The target was a bacterial DUF3224 domain-containing protein.

Target sequence: MKNILWAAALFIGSEAMAAEFVAQGSFTVKMAPEAEAKGEGLTQGRIAVTKDFSGSLVGKGSGTMLSGITPEQGSAAYVLIERVEGTLDGRAGSFALAHLGLMDKGAPDLRVAIVPGSGTGDLAGIRGAMTLDVGGGRHDYILRYSLEAN

Starting nanobody, numbered sequentially along the chain: QVQLQESGGGLVQAGGSLKLSCTASGLTLSTYSAGWFRQIARKKREFVASISRSDGSTNYLDSVKGRFIISRDDAKNTLYLQMNSLKPEDTAVYYCAATPLSTFPWPFGELYYWGQGTQVTVSS

This is the structural model for those sequences.
């Protein structure tokens, strides 16, 4: 569902823009290693991940992580697809997140995005991205999202 | 369910020593790679020291090598950090962390169990 904002002085090439929302909170995590395979140049892992979200998003996440660890210090990767079911800012439903994390020479590059088309229930049409701050004894998130009309 | 609880922080004079402890419950720490991070005020968290689950090898931040010693007591399910020759720049909140992965540090912190942190303050 779009929130239409009209400001003629601020109009840039469009008569309407979808509203953008900011949700934040924290999560807890459980990890269950399922498999590890050592190969030349890469150790691959498969880890089941479950999360409990609190704050603006209240719900449960579950997914499978694939990791890749190289012999080079500071070089690694992971991907994760997880489904989140619960309530976001009072809207009940589900959606999926996709993670791609890469580390090169110790420098992490992490993207977490809502899988387009994954929204259900009152979250149908959700689009967005998540930022994670996972140090300091907490797992904090900021989810920036919109709800597109279908 | 899984908890990591740090202790042993406090105020110490430069040149002094502290020993940090991290007791785990809800997991068997020896089957995890485990280590320490620290957060200096208004700076990003940085890796300090680790023990790998795969072969027990240790790794250290360059600036603490020779001064800090990481160790583990499997019977007590406890990780330690002996910090010697402390400097004012070691002042930080120290966090215990554990991951099921065979490498530490792992840069994407969502696969860490984290402790709540313990303050270390080194006065000149």
């Amino acid at each position: 569902m779009k929130n239409i904002l009209w400001a003629a002085a601020l109009f840039i090439g469009s008569e309407a823009m979808a509203a953008e929302f900011v949700a934040q909170g924290s999560f807890t995590v459980k990890m269950a290693p399922e498999a590890e395979a050592k190969g030349e140049g890469l150790t691959q892992g498969r880890i089941a991940v479950t999360k409990d979200f609190s704050g603006s998003l209240v719900g449960k996440g579950s997914g499978t992580m694939l990791s890749g660890i190289t012999p080079e210090q500071g070089s690694a990767a992971y991907v994760l697809i997880e489904r989140v079911e619960g309530t976001l800012d009072g809207r009940a439903g589900s959606f999926a997140l996709a993670h791609l994390g890469l580390m090169d020479k110790g420098a992490p590059d992490l993207r977490v995005a809502i899988v387009p088309g994954s929204g259900t229930g009152d979250l149908a049409g959700i689009r967005g991205a998540m930022t994670l701050d996972v140090g300091g004894g907490r797992h904090d998130y900021i989810l920036r999202y919109s709800l597109e009309a279908n | 369910q899984v908890q990591l609880q740090e202790s042993g922080g406090g105020l110490v004079q430069a040149g002094g020593s502290l020993k940090l402890s991290c007791t785990a419950s809800g997991l068997t720490l020896s089957t995890y790679s485990a280590g320490w991070f620290r957060q200096i005020a208004r700076k990003k968290r940085e890796f300090v020291a680790s023990i790998s689950r795969s072969d027990g090898s240790t790794n250290y931040l360059d600036s603490v090598k020779g001064r800090f010693i990481i160790s583990r007591d499997d019977a007590k399910n406890t990780l330690y950090l002996q910090m010697n020759s402390l400097k004012p720049e070691d002042t930080a909140v120290y966090y215990c962390a554990a991951t099921p992965l065979s490498t530490f540090p792992w840069p994407f912190g969502e696969l860490y169990y984290w402790g709540q942190g313990t303050q270390v303050t080194v006065s000149s």

All structures and effects on binding described here were predicted by computer, and none was measured.

The first variant combined P100L and Y113L in the binder's CDR3 and was disfavored by the calculation. In the starting design, P100 had rested against target M31 and P33, while Y113 lay along target K30 and M31 and hydrogen-bonded to the M31 backbone. The variant could not be placed reliably on the target. Leucine offers neither proline's rigidity nor tyrosine's ring and hydroxyl, so either mutation could have been responsible.

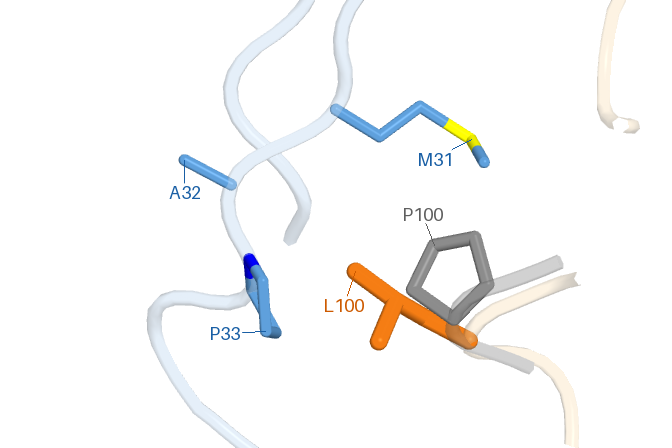
P100L beside target M31, A32 and P33, with the old side chain gray, the new one orange and target residues blue. Here and below, any dashes link polar atoms that lie close in one sampled model; the text counts only contacts that most of the models share.

F108Y, in CDR3, was neither favored nor disfavored, and was not kept. The phenylalanine had nestled among target Y78, G101, L102, M103, P108 and L110. Tyrosine retained most of this packing, lost M103 and added a hydrogen bond to the target L102 backbone, while binder E110 picked up target L132. A hydroxyl must shed water to bond at an interface, which may be why the extra bond brought no net gain.

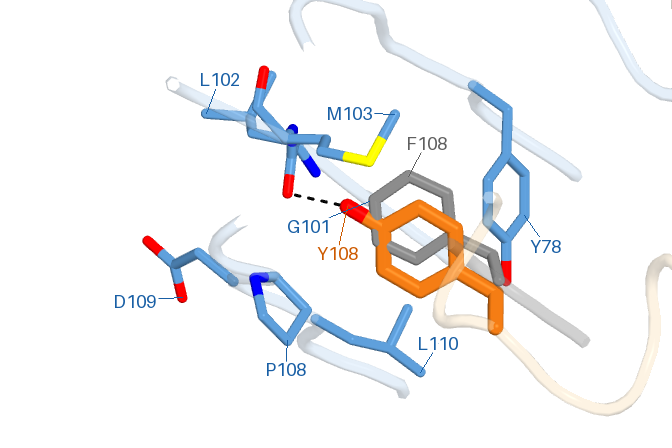
F108Y with target Y78, G101, L102, M103, P108, D109 and L110.

The calculation was also indifferent to E110T, so the starting design stayed in place. This CDR3 glutamate had formed a salt bridge with target K51 and hydrogen bonds with target Y78 and H99. Threonine kept only the packing against target F27. Those polar interactions apparently did little more than repay the cost of taking a charge out of water.

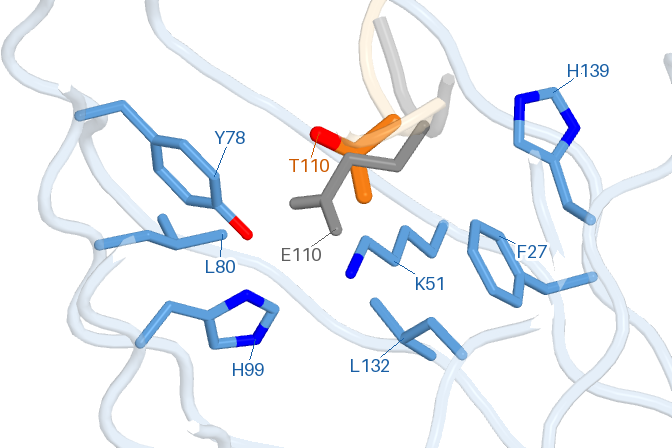
E110T with target F27, K51, Y78, L80, H99, L132 and H139.

Y113W was disfavored. Where tyrosine had packed against target K30 and M31 and bonded to the M31 backbone, tryptophan left the binding geometry uncertain. Its ring is broader and has no hydroxyl, which suggests that being aromatic was not enough beside this target strand.

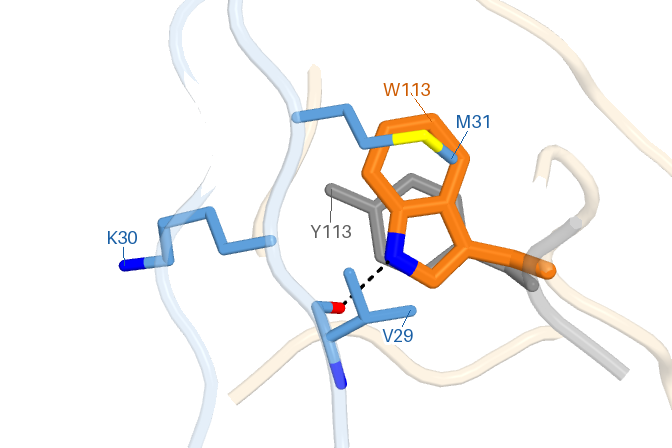
Y113W with target V29, K30 and M31.

The calculation likewise disfavored L111W, in CDR3. The leucine had sat against target M31 and M65, a natural match of aliphatic side chains. No dependable arrangement emerged with tryptophan, perhaps because its large, rigid ring did not fit beside the methionines.

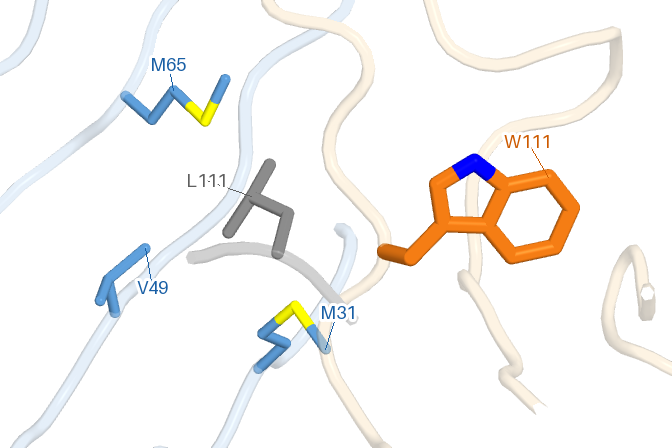
L111W laid onto the earlier design's pose, with target M31, V49 and M65.

Y32R, in CDR1, was disfavored as well. The tyrosine had only grazed target M31, yet with arginine the model no longer settled on a binding position. So slight a contact does not explain the result, though a charge may have been unwelcome near the methionine, or the ring may have supported the binder's own loops.

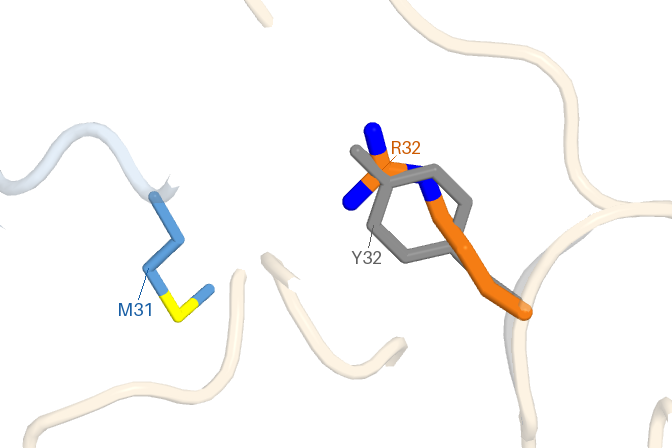
Y32R laid onto the earlier design's pose, with target M31.

P107S, in CDR3, was strongly favored and became the best design so far. Proline had packed against target M103. Serine kept that contact, added target P108 and hydrogen-bonded to the backbone of target G106, and binder E110 gained packing against target L132. Replacing proline frees the backbone and supplies hydrogen-bond donors, which plausibly let the loop settle more closely against the target.

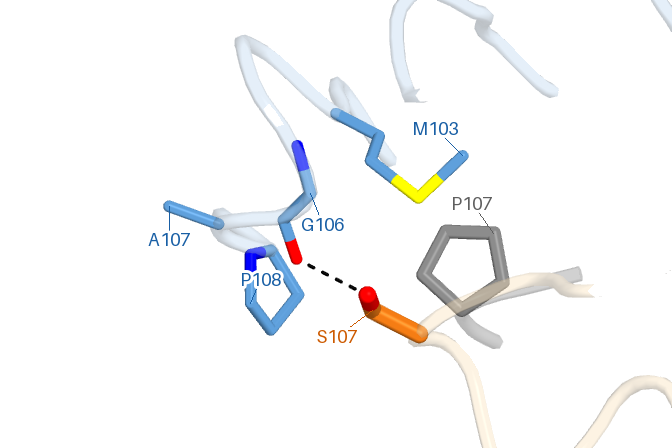
P107S with target M103, G106, A107 and P108.

On that new background, the CDR3 pair S102H and L111W was strongly disfavored. Binder S102 had brushed target E36 and I69, and L111 had packed against target M65 and Y78. With both enlarged, the complex had no trustworthy predicted structure. L111W had already been disfavored alone and could account for much of this, so the effect of histidine remained unknown.

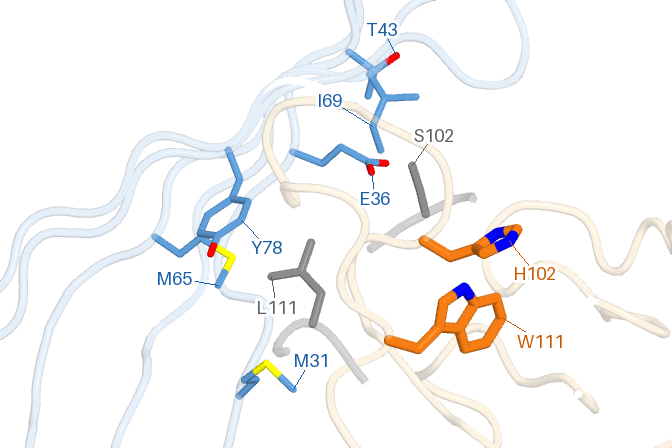
S102H and L111W laid onto the earlier design's pose, with target M31, E36, T43, M65, I69 and Y78.

The calculation disfavored R53D, a charge reversal in CDR2. Arginine had formed a salt bridge with target E36, whereas aspartate, shorter and of the same charge as E36, found no lasting partner. CDR3 contacts changed too: binder W106 traded target A76 for Q73 and G74, and binder S107 lost target M103 and its bond to G106. The broken charge pair was the likeliest cause.

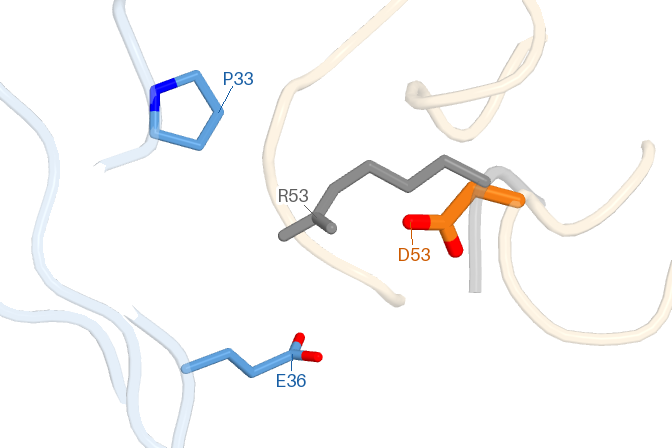
R53D with target P33 and E36.

L111A was strongly disfavored. Alanine is too short to reproduce leucine's packing against target M65 and Y78, and the predicted placement of the binder became unreliable. Together with the tryptophan result, this suggested that the position needed a medium-sized hydrophobic side chain.

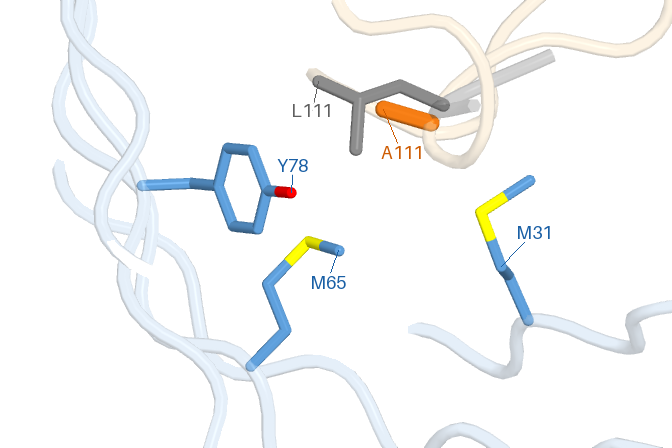
L111A with target M31, M65 and Y78.

S102G and Y112I, made together in CDR3, were strongly favored, and both joined P107S in the best design so far. Serine had lightly touched target E36 and I69, and glycine only skimmed I69. Isoleucine kept the hydrogen bond that tyrosine had made through its backbone to target H139. The larger changes lay elsewhere: binder L101 gained target S67 and I69, and framework R45 gained target G136. Meanwhile binder T103, W106 and S107 lost their packing against target I69, A76 and M103, respectively. This pattern suggests a reseating of the loop, but neither mutation was tested alone, so the credit could not be divided.

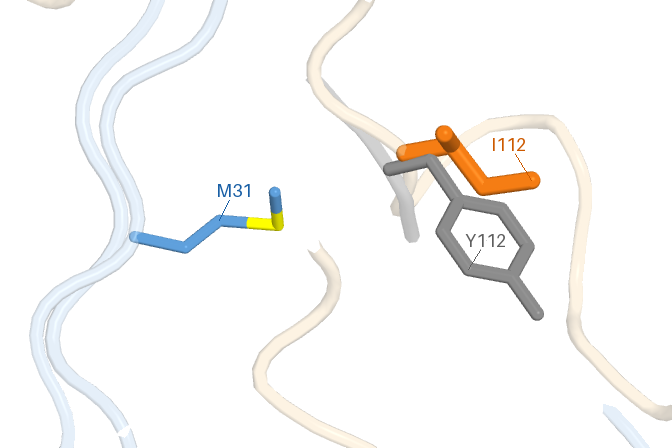
Y112I with target M31.

The calculation strongly disfavored W106D, in CDR3. Tryptophan had spread over the target loop residues Q73, G74 and G106, of which aspartate reached only G106. Binder L101 also lost target S67 and Y78, and binder F108 lost target P108. Glycines leave backbone exposed for a flat ring to lie on, and a small charged side chain probably could neither cover that surface nor brace its neighbors.

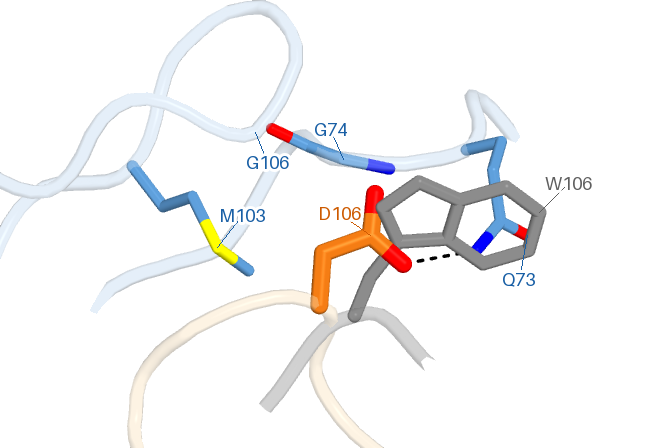
W106D with target Q73, G74, M103 and G106.

P100K, too, was strongly disfavored. Proline had by now been packing against target M31 and I47, while lysine made only glancing contact with target P33 and I69. Binder Y32 lost its hold on target M31 and P33, and binder E110 lost target L110, although binder G109 gained a backbone hydrogen bond to target H139. A compact, rigid residue seemed to suit this hydrophobic spot better than a long, charged one, consistent with the earlier variant containing P100L.

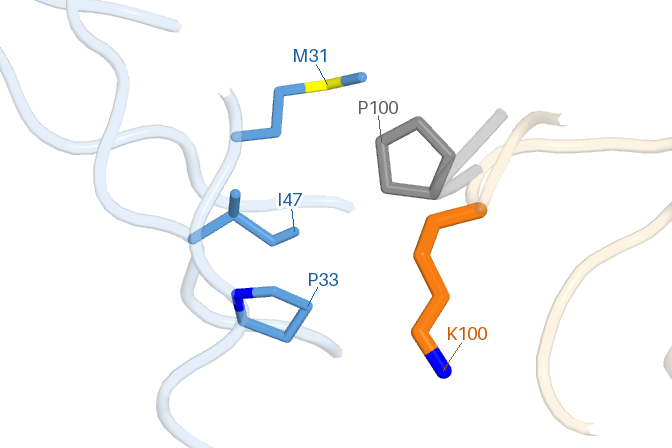
P100K with target M31, P33 and I47.

F108G was strongly disfavored by the calculation. The ring had been lodged among target A76, Y78, G101, L102, M103 and P108, but glycine merely approached target V134, and the binder shifted position. Binder S54 found target K38, and binder P105 found target G74 and M103, while binder L101 and W106 lost packing. Since tyrosine had been tolerated here, an aromatic ring appeared to anchor the loop.

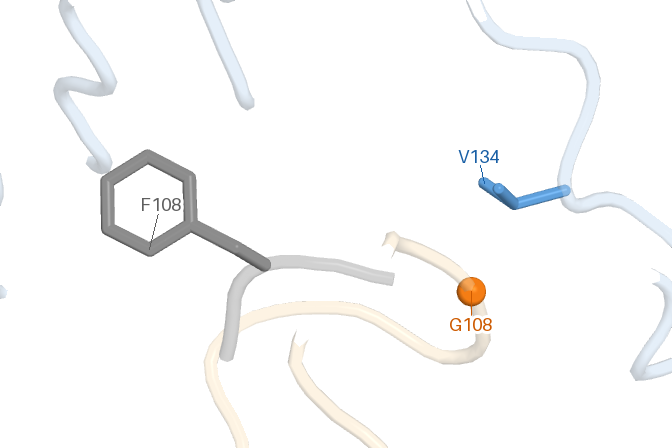
F108G with target V134, the old binder laid onto the new pose.

The calculation favored Y32F, which was carried forward. In the best design so far, this CDR1 tyrosine had packed against target P33 and hydrogen-bonded to the target M31 backbone. Phenylalanine kept the packing and gave up the bond. Binder Y113 gained packing and a hydrogen bond to the backbone at target V29 while leaving K30, and binder R45 lost its packing against target G136. Given the arginine result, the ring seemed to be the useful part, and removing the hydroxyl may have let Y113 sit better.

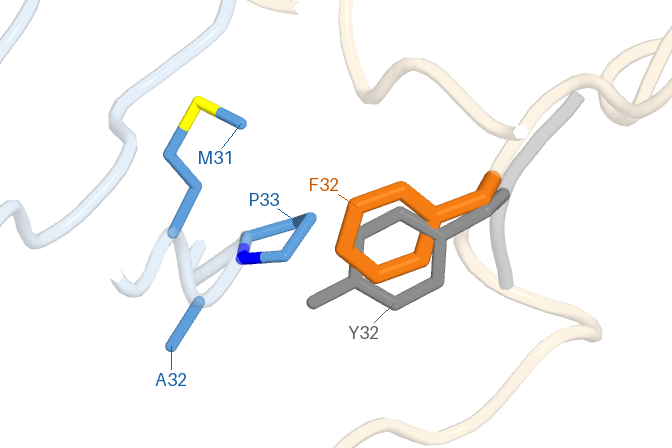
Y32F with target M31, A32 and P33.

That variant was the best overall, carrying Y32F, S102G, P107S and Y112I. The calculation strongly favored it over the starting design and modelled its interface with confidence.

Final sequence: QVQLQESGGGLVQAGGSLKLSCTASGLTLSTFSAGWFRQIARKKREFVASISRSDGSTNYLDSVKGRFIISRDDAKNTLYLQMNSLKPEDTAVYYCAATPLGTFPWSFGELIYWGQGTQVTVSS

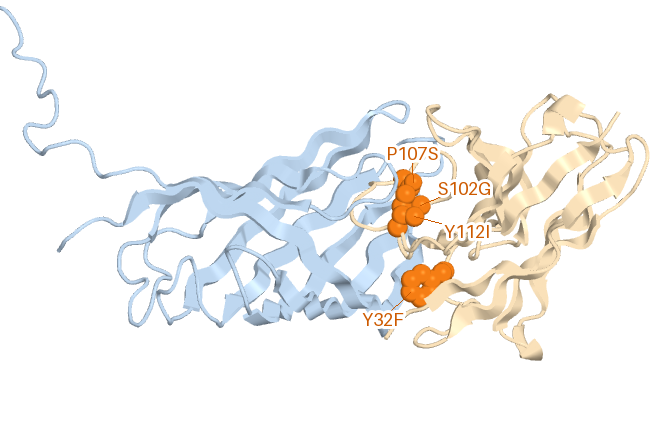
The final complex, with the target pale blue, the binder pale orange and the side chains that differ from the start as orange spheres.

Against this target, the predictions favored a largely hydrophobic CDR3 interface. Its core was an aromatic ring at binder 108 against target Y78 and G101 to M103, tryptophan at 106 over target Q73, G74 and G106, and leucine at 111 against target M31, M65 and Y78. Binder L101, never varied, covered target S67, I69 and Y78. Around this core, the preferred residues were proline at 100, tyrosine at 113 bonding to the target V29 and M31 backbone, phenylalanine at 32 against target P33, and arginine at 53 opposite target E36.

Serine was favored over proline at binder 107, perhaps for loop shape, since its direct contacts did not persist in the final model. G102 and I112 were supported only as a pair, and the charge at 110 appeared dispensable in the starting design. The predictions argued against stripping the rings from 106 or 108, putting alanine or tryptophan at 111, enlarging 113, adding a positive charge at 32 or 100, or facing target E36 with another acid.